The starting design is an antibody Fv set against a largely helical surface of a DUF2017 domain-containing protein from Microbacteriaceae.

Target sequence: MRVTRAGGEIVLEFADGESDVLRSLVDQYLEVVGSEVGSDPAHERLFPVAYRDDAPAAEEFTRYTRAGLVDRKAANAAQVSLALDEETVRLSPDAAERWLPLLTDLRLVIADRLGIRADDDEIPDTPAGEVYTWLGHLQESIITLLEES

Starting design: VH: DVQLQESGPSLVKPSQTLSLTCSVTGDFFSLLDYSWIRKFPGNRLEYMGYVFLDIPTYYNPSLKSRISITRDTSKNQYYLDLNSVTTEDTATYYCANTARLYWGQGTLVTVSA VL: DIVLTQSPATLSVTPGNSVSLSCRASQSVEINVHWYQQKSHESPRLLIKYGSFSESGIPSRFRGRGRGTRFRLSINSVETEDFGMYFCQQRKKRNRTFGGGTKLEIK

This is the structural model for those sequences.
Amino acid sequence: MRVTRAGGEIVLEFADGESDVLRSLVDQYLEVVGSEVGSDPAHERLFPVAYRDDAPAAEEFTRYTRAGLVDRKAANAAQVSLALDEETVRLSPDAAERWLPLLTDLRLVIADRLGIRADDDEIPDTPAGEVYTWLGHLQESIITLLEES
Amino acid sequence: DVQLQESGPSLVKPSQTLSLTCSVTGDFFSLLDYSWIRKFPGNRLEYMGYVFLDIPTYYNPSLKSRISITRDTSKNQYYLDLNSVTTEDTATYYCANTARLYWGQGTLVTVSA
Amino acid sequence: DIVLTQSPATLSVTPGNSVSLSCRASQSVEINVHWYQQKSHESPRLLIKYGSFSESGIPSRFRGRGRGTRFRLSINSVETEDFGMYFCQQRKKRNRTFGGGTKLEIK
Repeated sequence: MRVTRAGGEIVLEFADGESDVLRSLVDQYLEVVGSEVGSDPAHERLFPVAYRDDAPAAEEFTRYTRAGLVDRKAANAAQVSLALDEETVRLSPDAAERWLPLLTDLRLVIADRLGIRADDDEIPDTPAGEVYTWLGHLQESIITLLEES
Repeated sequence: DVQLQESGPSLVKPSQTLSLTCSVTGDFFSLLDYSWIRKFPGNRLEYMGYVFLDIPTYYNPSLKSRISITRDTSKNQYYLDLNSVTTEDTATYYCANTARLYWGQGTLVTVSA
Repeated sequence: DIVLTQSPATLSVTPGNSVSLSCRASQSVEINVHWYQQKSHESPRLLIKYGSFSESGIPSRFRGRGRGTRFRLSINSVETEDFGMYFCQQRKKRNRTFGGGTKLEIK
């Protein structure tokens, strides 16, 4: 893939199959985001822990805020998936910044599947490990261009 | 272009294992999710399950004890094994890439004594 | 499981007229419905994704709408090539349930 800046926009040009991989990841991610707590271990990696206390009031507050976050994650993911219908994706800086949390979330889902829990954990030499690394490069490329503005 | 092609027996006896192959052509299929879907007589479609990269397989709970979906990336092939078939398993079987929703042409499998 | 109920089961139409196909989900699937066309002796073809967005290369006479539990596929000025089966599919849950289909046939 190529990530460039053109006319104030960030332009993503995907090589053969790359946009399809990303669309597949978003499709799987939507299922994880919408899953019941405890049904998919990757689900818990996508939501911040508000408090470590097990008090009933803290638990109820967490459930309430989680539902709103689920809706926002799903809406953002759907918008990204629809943008991938184009072979060249053109993003305003604001749109590019909205892509970054999704790319982080996609990496968290794959990291859970691969057993990666810390930054220094070994990345398997497998297709899923290659996709995990590729997502990191895509995210870093977008960050670099956003910082150069 | 992406092409998927199902192959395997068109007739299987009850209690045997139905084994189908999906052959994939294209430069990038080894990175995509692969699904099996079947269409029964009477036009009912059933999503059987999928494999996504090397990530754990999903199987439809109605099939979970009988179904296995596997891959051989060196051959760009994906496999469906359905154990202990009955006449209720007679259907047209499709492999598909669900991300882009490409479908193979389908293969009719009849389960009959 | 999320059940999708498609109606009518069969819809007869004279080419040039417009039709609307219905898909109702047993619980909210938000916008997570895709529509497929399957002509005789062909594989299914994706028409509409996420309730209202056309797949690349789909004629503009096909339009999807809906969210929650009620979805519709409209075909304006039906052409002879449009006859066949139409399926909706929910993609909110991983079992990705299909509706029972609507047969579009010449009147």

All structures and binding outcomes here come from computation, and none has been measured. Binder residues carry H: or L: for the heavy or light chain, numbered sequentially along each chain rather than by an antibody scheme. Target residues have no prefix.

The heavy chain lays H:Leu31, H:Leu32 and H:Phe52 along the target helix bearing Val21 and Leu25, while H:Leu53 reaches Ala128 and Val131. Acidic residues on that first helix form salt bridges: Asp20 with H:Arg100, and Asp27 with L:Arg91 and L:Arg96. On another helix, Leu82 meets L:Phe53 and Asp85 pairs with L:Lys49. Each mutant is compared with the reference, the best design so far, beginning with this one.

## Mutant 1: CDR-L3

With L:Arg91→Gly, predicted affinity for the target worsens. The arginine forms a salt bridge with Asp27, which glycine cannot replace. The mutant has no reliable pose, so lost charge pairing is only a likely explanation.

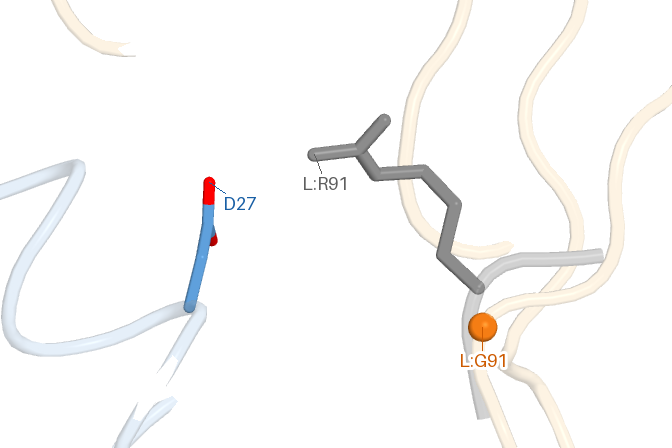
L:Arg91→Gly beside Asp27, with the old side chain gray, the new one orange and target residues blue. The close-ups each come from a single predicted structure, whose polar contacts are dashed; the text counts only contacts that most of the models share.

## Mutant 2: CDR-H2

If the binder acquires H:Ile55→Val, the complex is expected to be about as stable as before. Isoleucine rests against Arg113, whereas the shorter valine makes no lasting contact. H:Asp54 also leaves Pro127, and H:Ala99 picks up Arg23. These small changes may offset each other, and the reference stays.

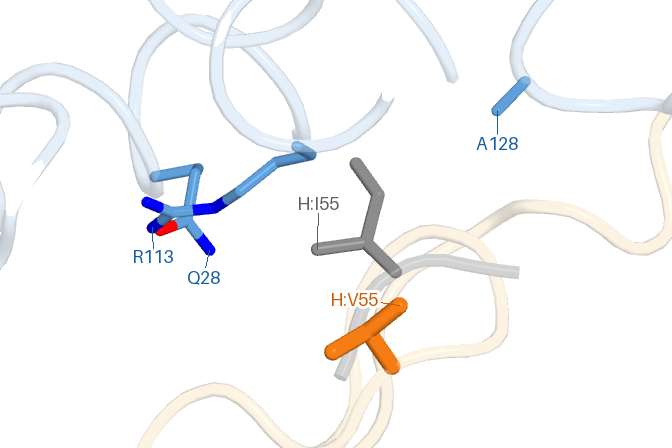
H:Ile55→Val with Gln28, Arg113 and Ala128.

## Mutant 3: CDR-L3

As a result of L:Arg94→Ala, predicted affinity falls. Arginine lies against Glu31 but also near the like-charged Arg113. Alanine removes both the repulsion and the packing, and cannot be placed with confidence. The long, basic side chain seems to contribute more than it costs.

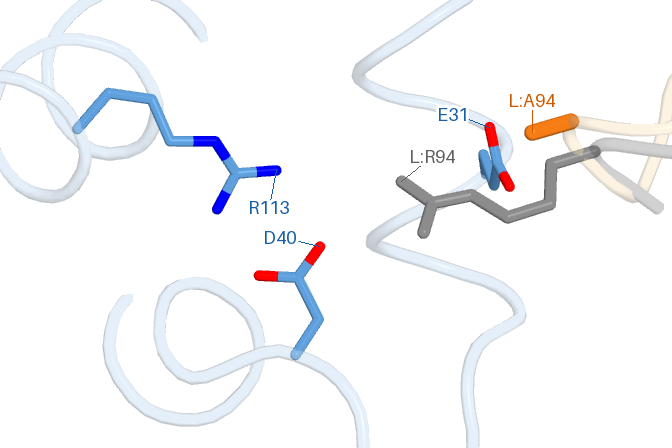
L:Arg94→Ala with Glu31, Asp40 and Arg113.

## Mutant 4: CDR-L2

The calculations indicate that L:Phe53→Ser disfavors complex formation. The phenyl ring covers Leu82, a hydrophobic contact that small, polar serine is poorly suited to make. That probably explains the loss, although the mutant's pose is uncertain.

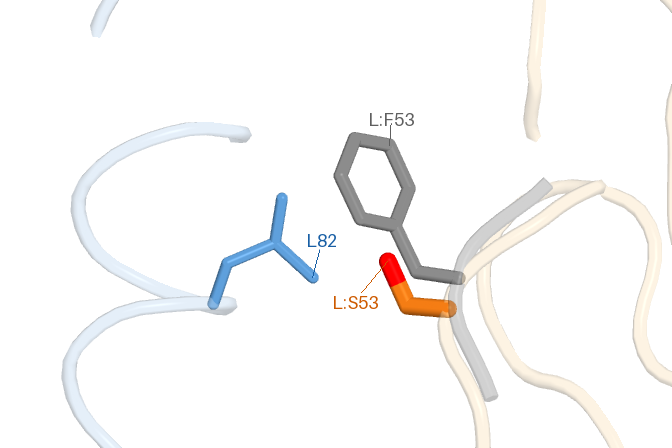
L:Phe53→Ser beside Leu82.

## Mutant 5: CDR-H1 and CDR-H2

The predicted effect of H:Leu31→Val, H:Leu32→Ala and H:Asp54→Ser is strongly detrimental. In the reference, both leucines touch Val21, H:Leu32 also meets Asp20, and H:Asp54 lies on Pro127. Shrinking all three may strip away too much packing, but no dependable pose emerges and no single edit can be blamed.

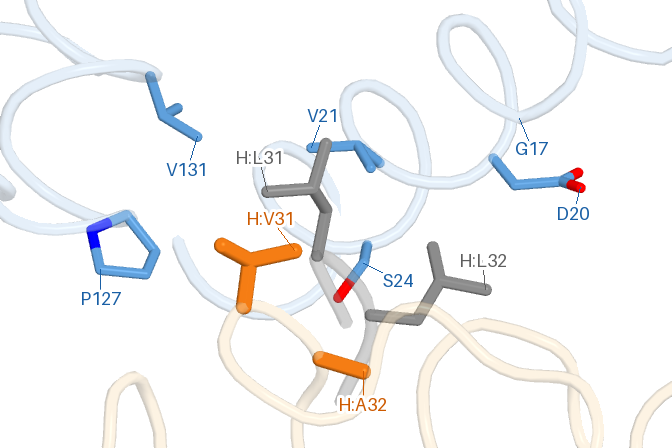
H:Leu31→Val and H:Leu32→Ala with Gly17, Asp20, Val21, Ser24, Pro127 and Val131.

## Mutant 6: CDR-H2, CDR-L2 and CDR-L3

With H:Asp54→Glu, L:Phe53→Leu and L:Arg91→Lys, modelled affinity worsens. Each edit keeps the charge or hydrophobicity of the original, yet changes the reach or shape offered to Pro127, Leu82 and Asp27, respectively. The pose is unresolved, leaving the cause open. Even conservative edits can be costly in combination.

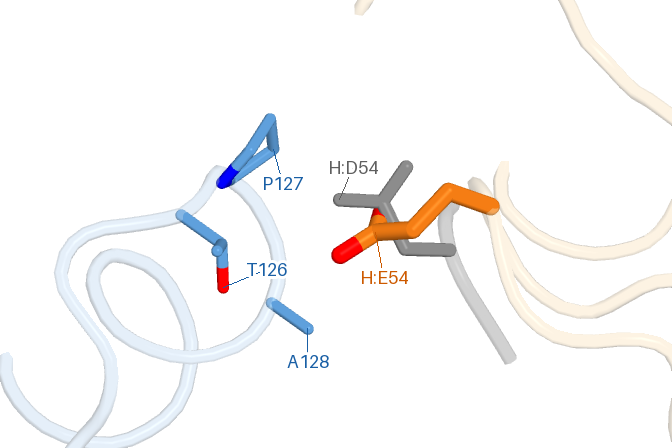
H:Asp54→Glu with Thr126, Pro127 and Ala128.

## Mutant 7: CDR-H1, CDR-L2 and CDR-L3

Given H:Asp27→Ser, L:Phe53→Val and L:Arg94→Trp, the complex is predicted to be much less stable. Serine removes a like charge near Asp16, which in principle should help. However, valine offers Leu82 less surface, and tryptophan puts a bulky, neutral ring where arginine meets Glu31. Without a trustworthy pose, these effects cannot be separated.

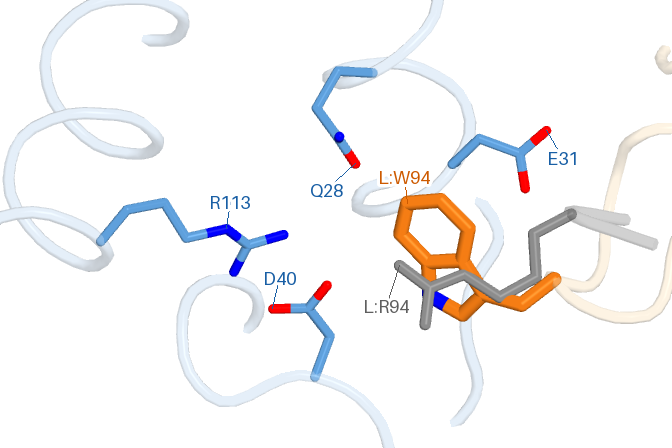
L:Arg94→Trp with Gln28, Glu31, Asp40 and Arg113.

## Mutant 8: CDR-H1

After H:Leu31→Pro, predicted affinity is essentially neither gained nor lost. Leucine's contact with Val21 disappears, and proline finds no steady partner. Meanwhile H:Asp33 packs against Ser24, and H:Asp54 trades Pro127 for hydrogen bonds to Thr126 and the Ala128 backbone, perhaps compensating. The starting design remains the reference.

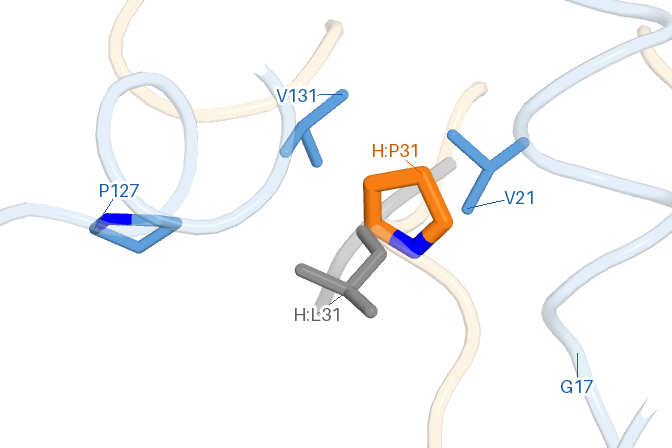
H:Leu31→Pro with Gly17, Val21, Pro127 and Val131.

## Mutant 9: CDR-L3

The calculations indicate that L:Lys92→Gly favors complex formation. Lysine only grazes Glu31, while glycine lightly brushes Leu30, Glu31, Gly34 and Ser35. In the other chain, H:Asp54 settles against Thr126 and hydrogen-bonds to it and to the Ala128 backbone. Those bonds also appear in Mutant 8 without benefit, so the gain may instead reflect extra room or flexibility in CDR-L3. This mutant becomes the reference.

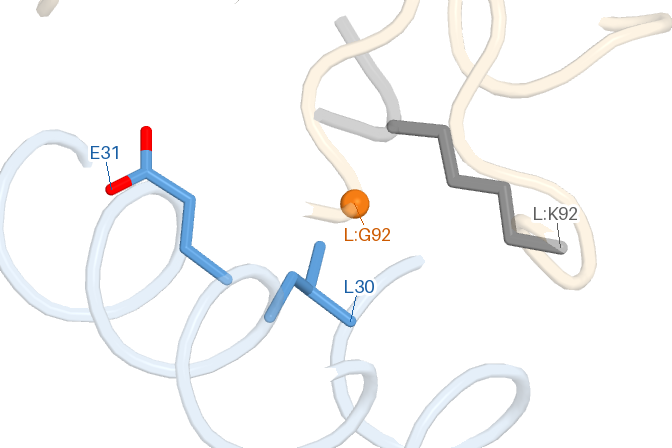
L:Lys92→Gly with Leu30 and Glu31.

## Mutant 10: CDR-L3

The computed effect of L:Arg91→Leu on affinity is detrimental. In this reference the arginine only skims Asp27, Leu30 and Glu31, and leucine keeps just a faint contact with Glu31. H:Phe28 also loses Asp16, and H:Asp54 stops packing on Thr126. Positive charge near this acidic patch may help even without a close salt bridge. The edit is dropped.

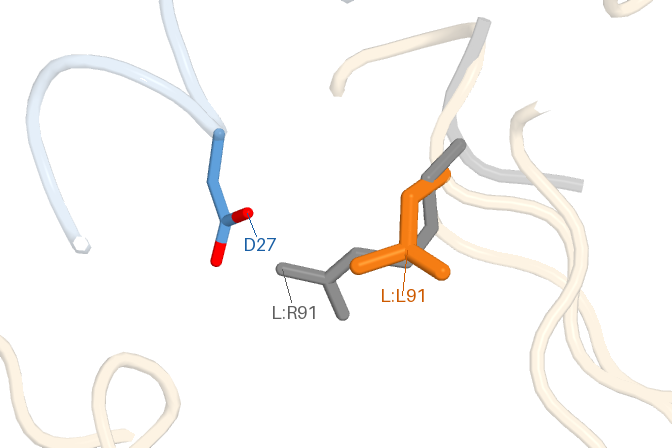
L:Arg91→Leu beside Asp27.

## Mutant 11: CDR-H2

With H:Pro56→Phe, predicted affinity improves greatly. Proline has no stable contact, but phenylalanine reaches Leu25, Gln28, Val109, Ile110 and Arg113. Its ring plausibly fills an unused hydrophobic site between helices, lined partly by the nonpolar stems of glutamine and arginine.

Nearby, H:Tyr50 gains a hydrogen bond to Glu31, H:Phe52 reaches Val21, and H:Leu32 moves from Asp20 to Pro127. The H:Phe28 contact with Asp16 and the H:Asp54 bond to Thr126 are lost. The new reference carries H:Phe56 and L:Gly92.

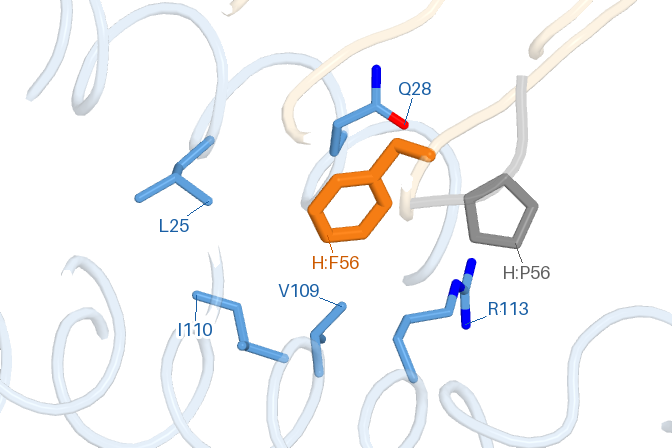
H:Pro56→Phe with Leu25, Gln28, Val109, Ile110 and Arg113, the old binder overlaid on the new pose.

## Mutant 12: CDR-L2

If the binder acquires L:Phe53→Leu, the complex is expected to be less stable. Leucine gives up the packing on Leu82 and merely grazes Asp85. L:Tyr50 loses Ala78 and its hydrogen bond to Ser81, and H:Tyr50 loses its bond to Glu31. New CDR-H1 contacts with Val21, Glu130 and Trp134 apparently do not compensate. Since serine also fares worse here, the broad aromatic ring seems to matter, and it stays.

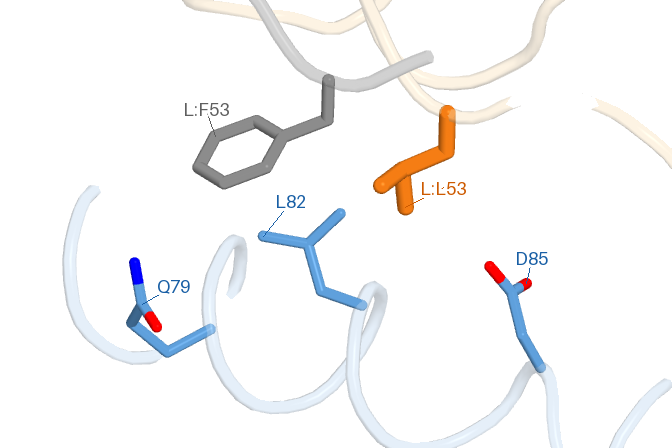
L:Phe53→Leu with Gln79, Leu82 and Asp85.

## Mutant 13: CDR-H2 and CDR-L2

As a result of H:Leu53→Tyr, H:Ile55→Thr and L:Tyr50→Leu, predicted affinity falls. The binder adopts a different pose. H:Tyr53 keeps Ala128 but loses Val131, and H:Thr55 gives up Arg113 and Ala128. L:Leu50 touches Leu30, abandoning the tyrosine's packing on Ala78, Ser81 and Leu82, and lacks the hydroxyl that bonds to Ser81. Any of these losses could contribute, and none of the edits is kept.

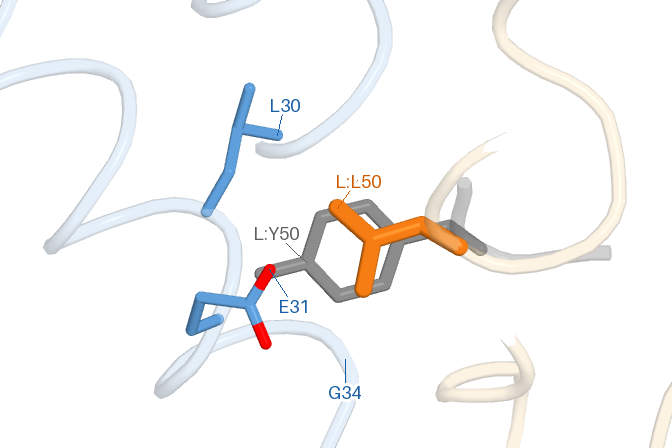
L:Tyr50→Leu with Leu30, Glu31 and Gly34, the old binder overlaid on the new pose.

## Mutant 14: CDR-H1, CDR-H3 and CDR-L3

The calculations indicate that H:Leu31→Phe, H:Ala99→Ser and L:Arg91→Gly together favor complex formation. Neither residue at H:31 holds a steady contact. H:Ser99 grazes Ser24 and Asp27 where alanine rests on Asp20, and L:Gly91 surrenders this reference's salt bridge to Asp27, only brushing Glu31.

The pose shifts, and H:Arg100 takes over Asp27 while escaping the like charge of Arg23. H:Leu101 packs on Arg23 and L:Ser28 hydrogen-bonds to Glu36, although L:Lys49 loses its salt bridge to Asp85 and L:Tyr50 leaves Ala78. The handover of Asp27 may explain why glycine is tolerated here, unlike in Mutant 1. No edit can be credited alone, and all three are kept.

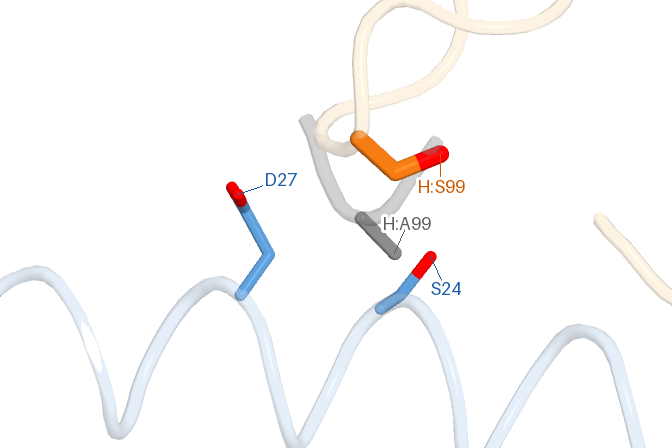
H:Ala99→Ser with Ser24 and Asp27, the old binder overlaid on the new pose.

## What the target wants

Mutant 14 is the best design overall, with a confidently modelled interface and far better predicted binding than the start. It carries H:Leu31→Phe, H:Pro56→Phe, H:Ala99→Ser, L:Arg91→Gly and L:Lys92→Gly.

Final design: VH: DVQLQESGPSLVKPSQTLSLTCSVTGDFFSFLDYSWIRKFPGNRLEYMGYVFLDIFTYYNPSLKSRISITRDTSKNQYYLDLNSVTTEDTATYYCANTSRLYWGQGTLVTVSA VL: DIVLTQSPATLSVTPGNSVSLSCRASQSVEINVHWYQQKSHESPRLLIKYGSFSESGIPSRFRGRGRGTRFRLSINSVETEDFGMYFCQQGGKRNRTFGGGTKLEIK

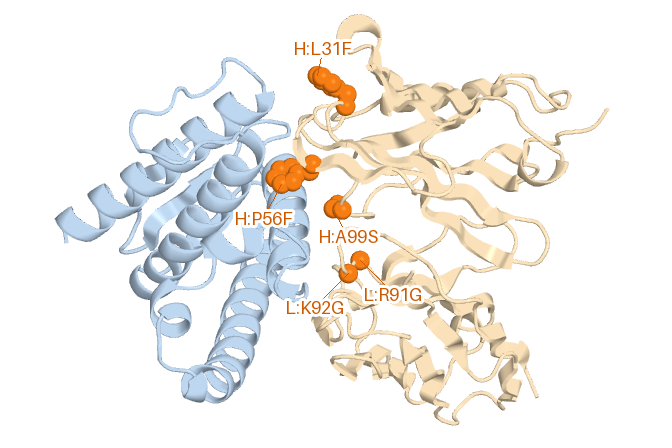
The whole final complex, with the target pale blue, the binder pale orange and side chains that differ from the start as orange spheres.

The predictions most clearly favor a large hydrophobic side chain, here H:Phe56, in the site around Leu25, Val109 and Ile110. Beside it, H:Phe52 covers Val21 and Leu25, and H:Leu53 covers Ala128 and Val131. They also favor an aromatic ring at L:53, which ends up on Ala74, Ala75 and Ala78. Tyrosines at H:50 and L:50 combine packing with hydrogen bonds along the stretch from Asp27 to Glu31.

The target's acidic residues appear to want basic partners: H:Arg100 for Asp27, L:Arg96 for Glu31, L:Arg94 for Asp40 and L:Arg67 for Asp71. Glycine is favored over lysine at L:92, while H:31 tolerates varied side chains. The predictions argue against shrinking L:Phe53, replacing L:Arg94, trimming several packing residues at once, or removing L:Arg91 unless another positive charge takes its place at Asp27.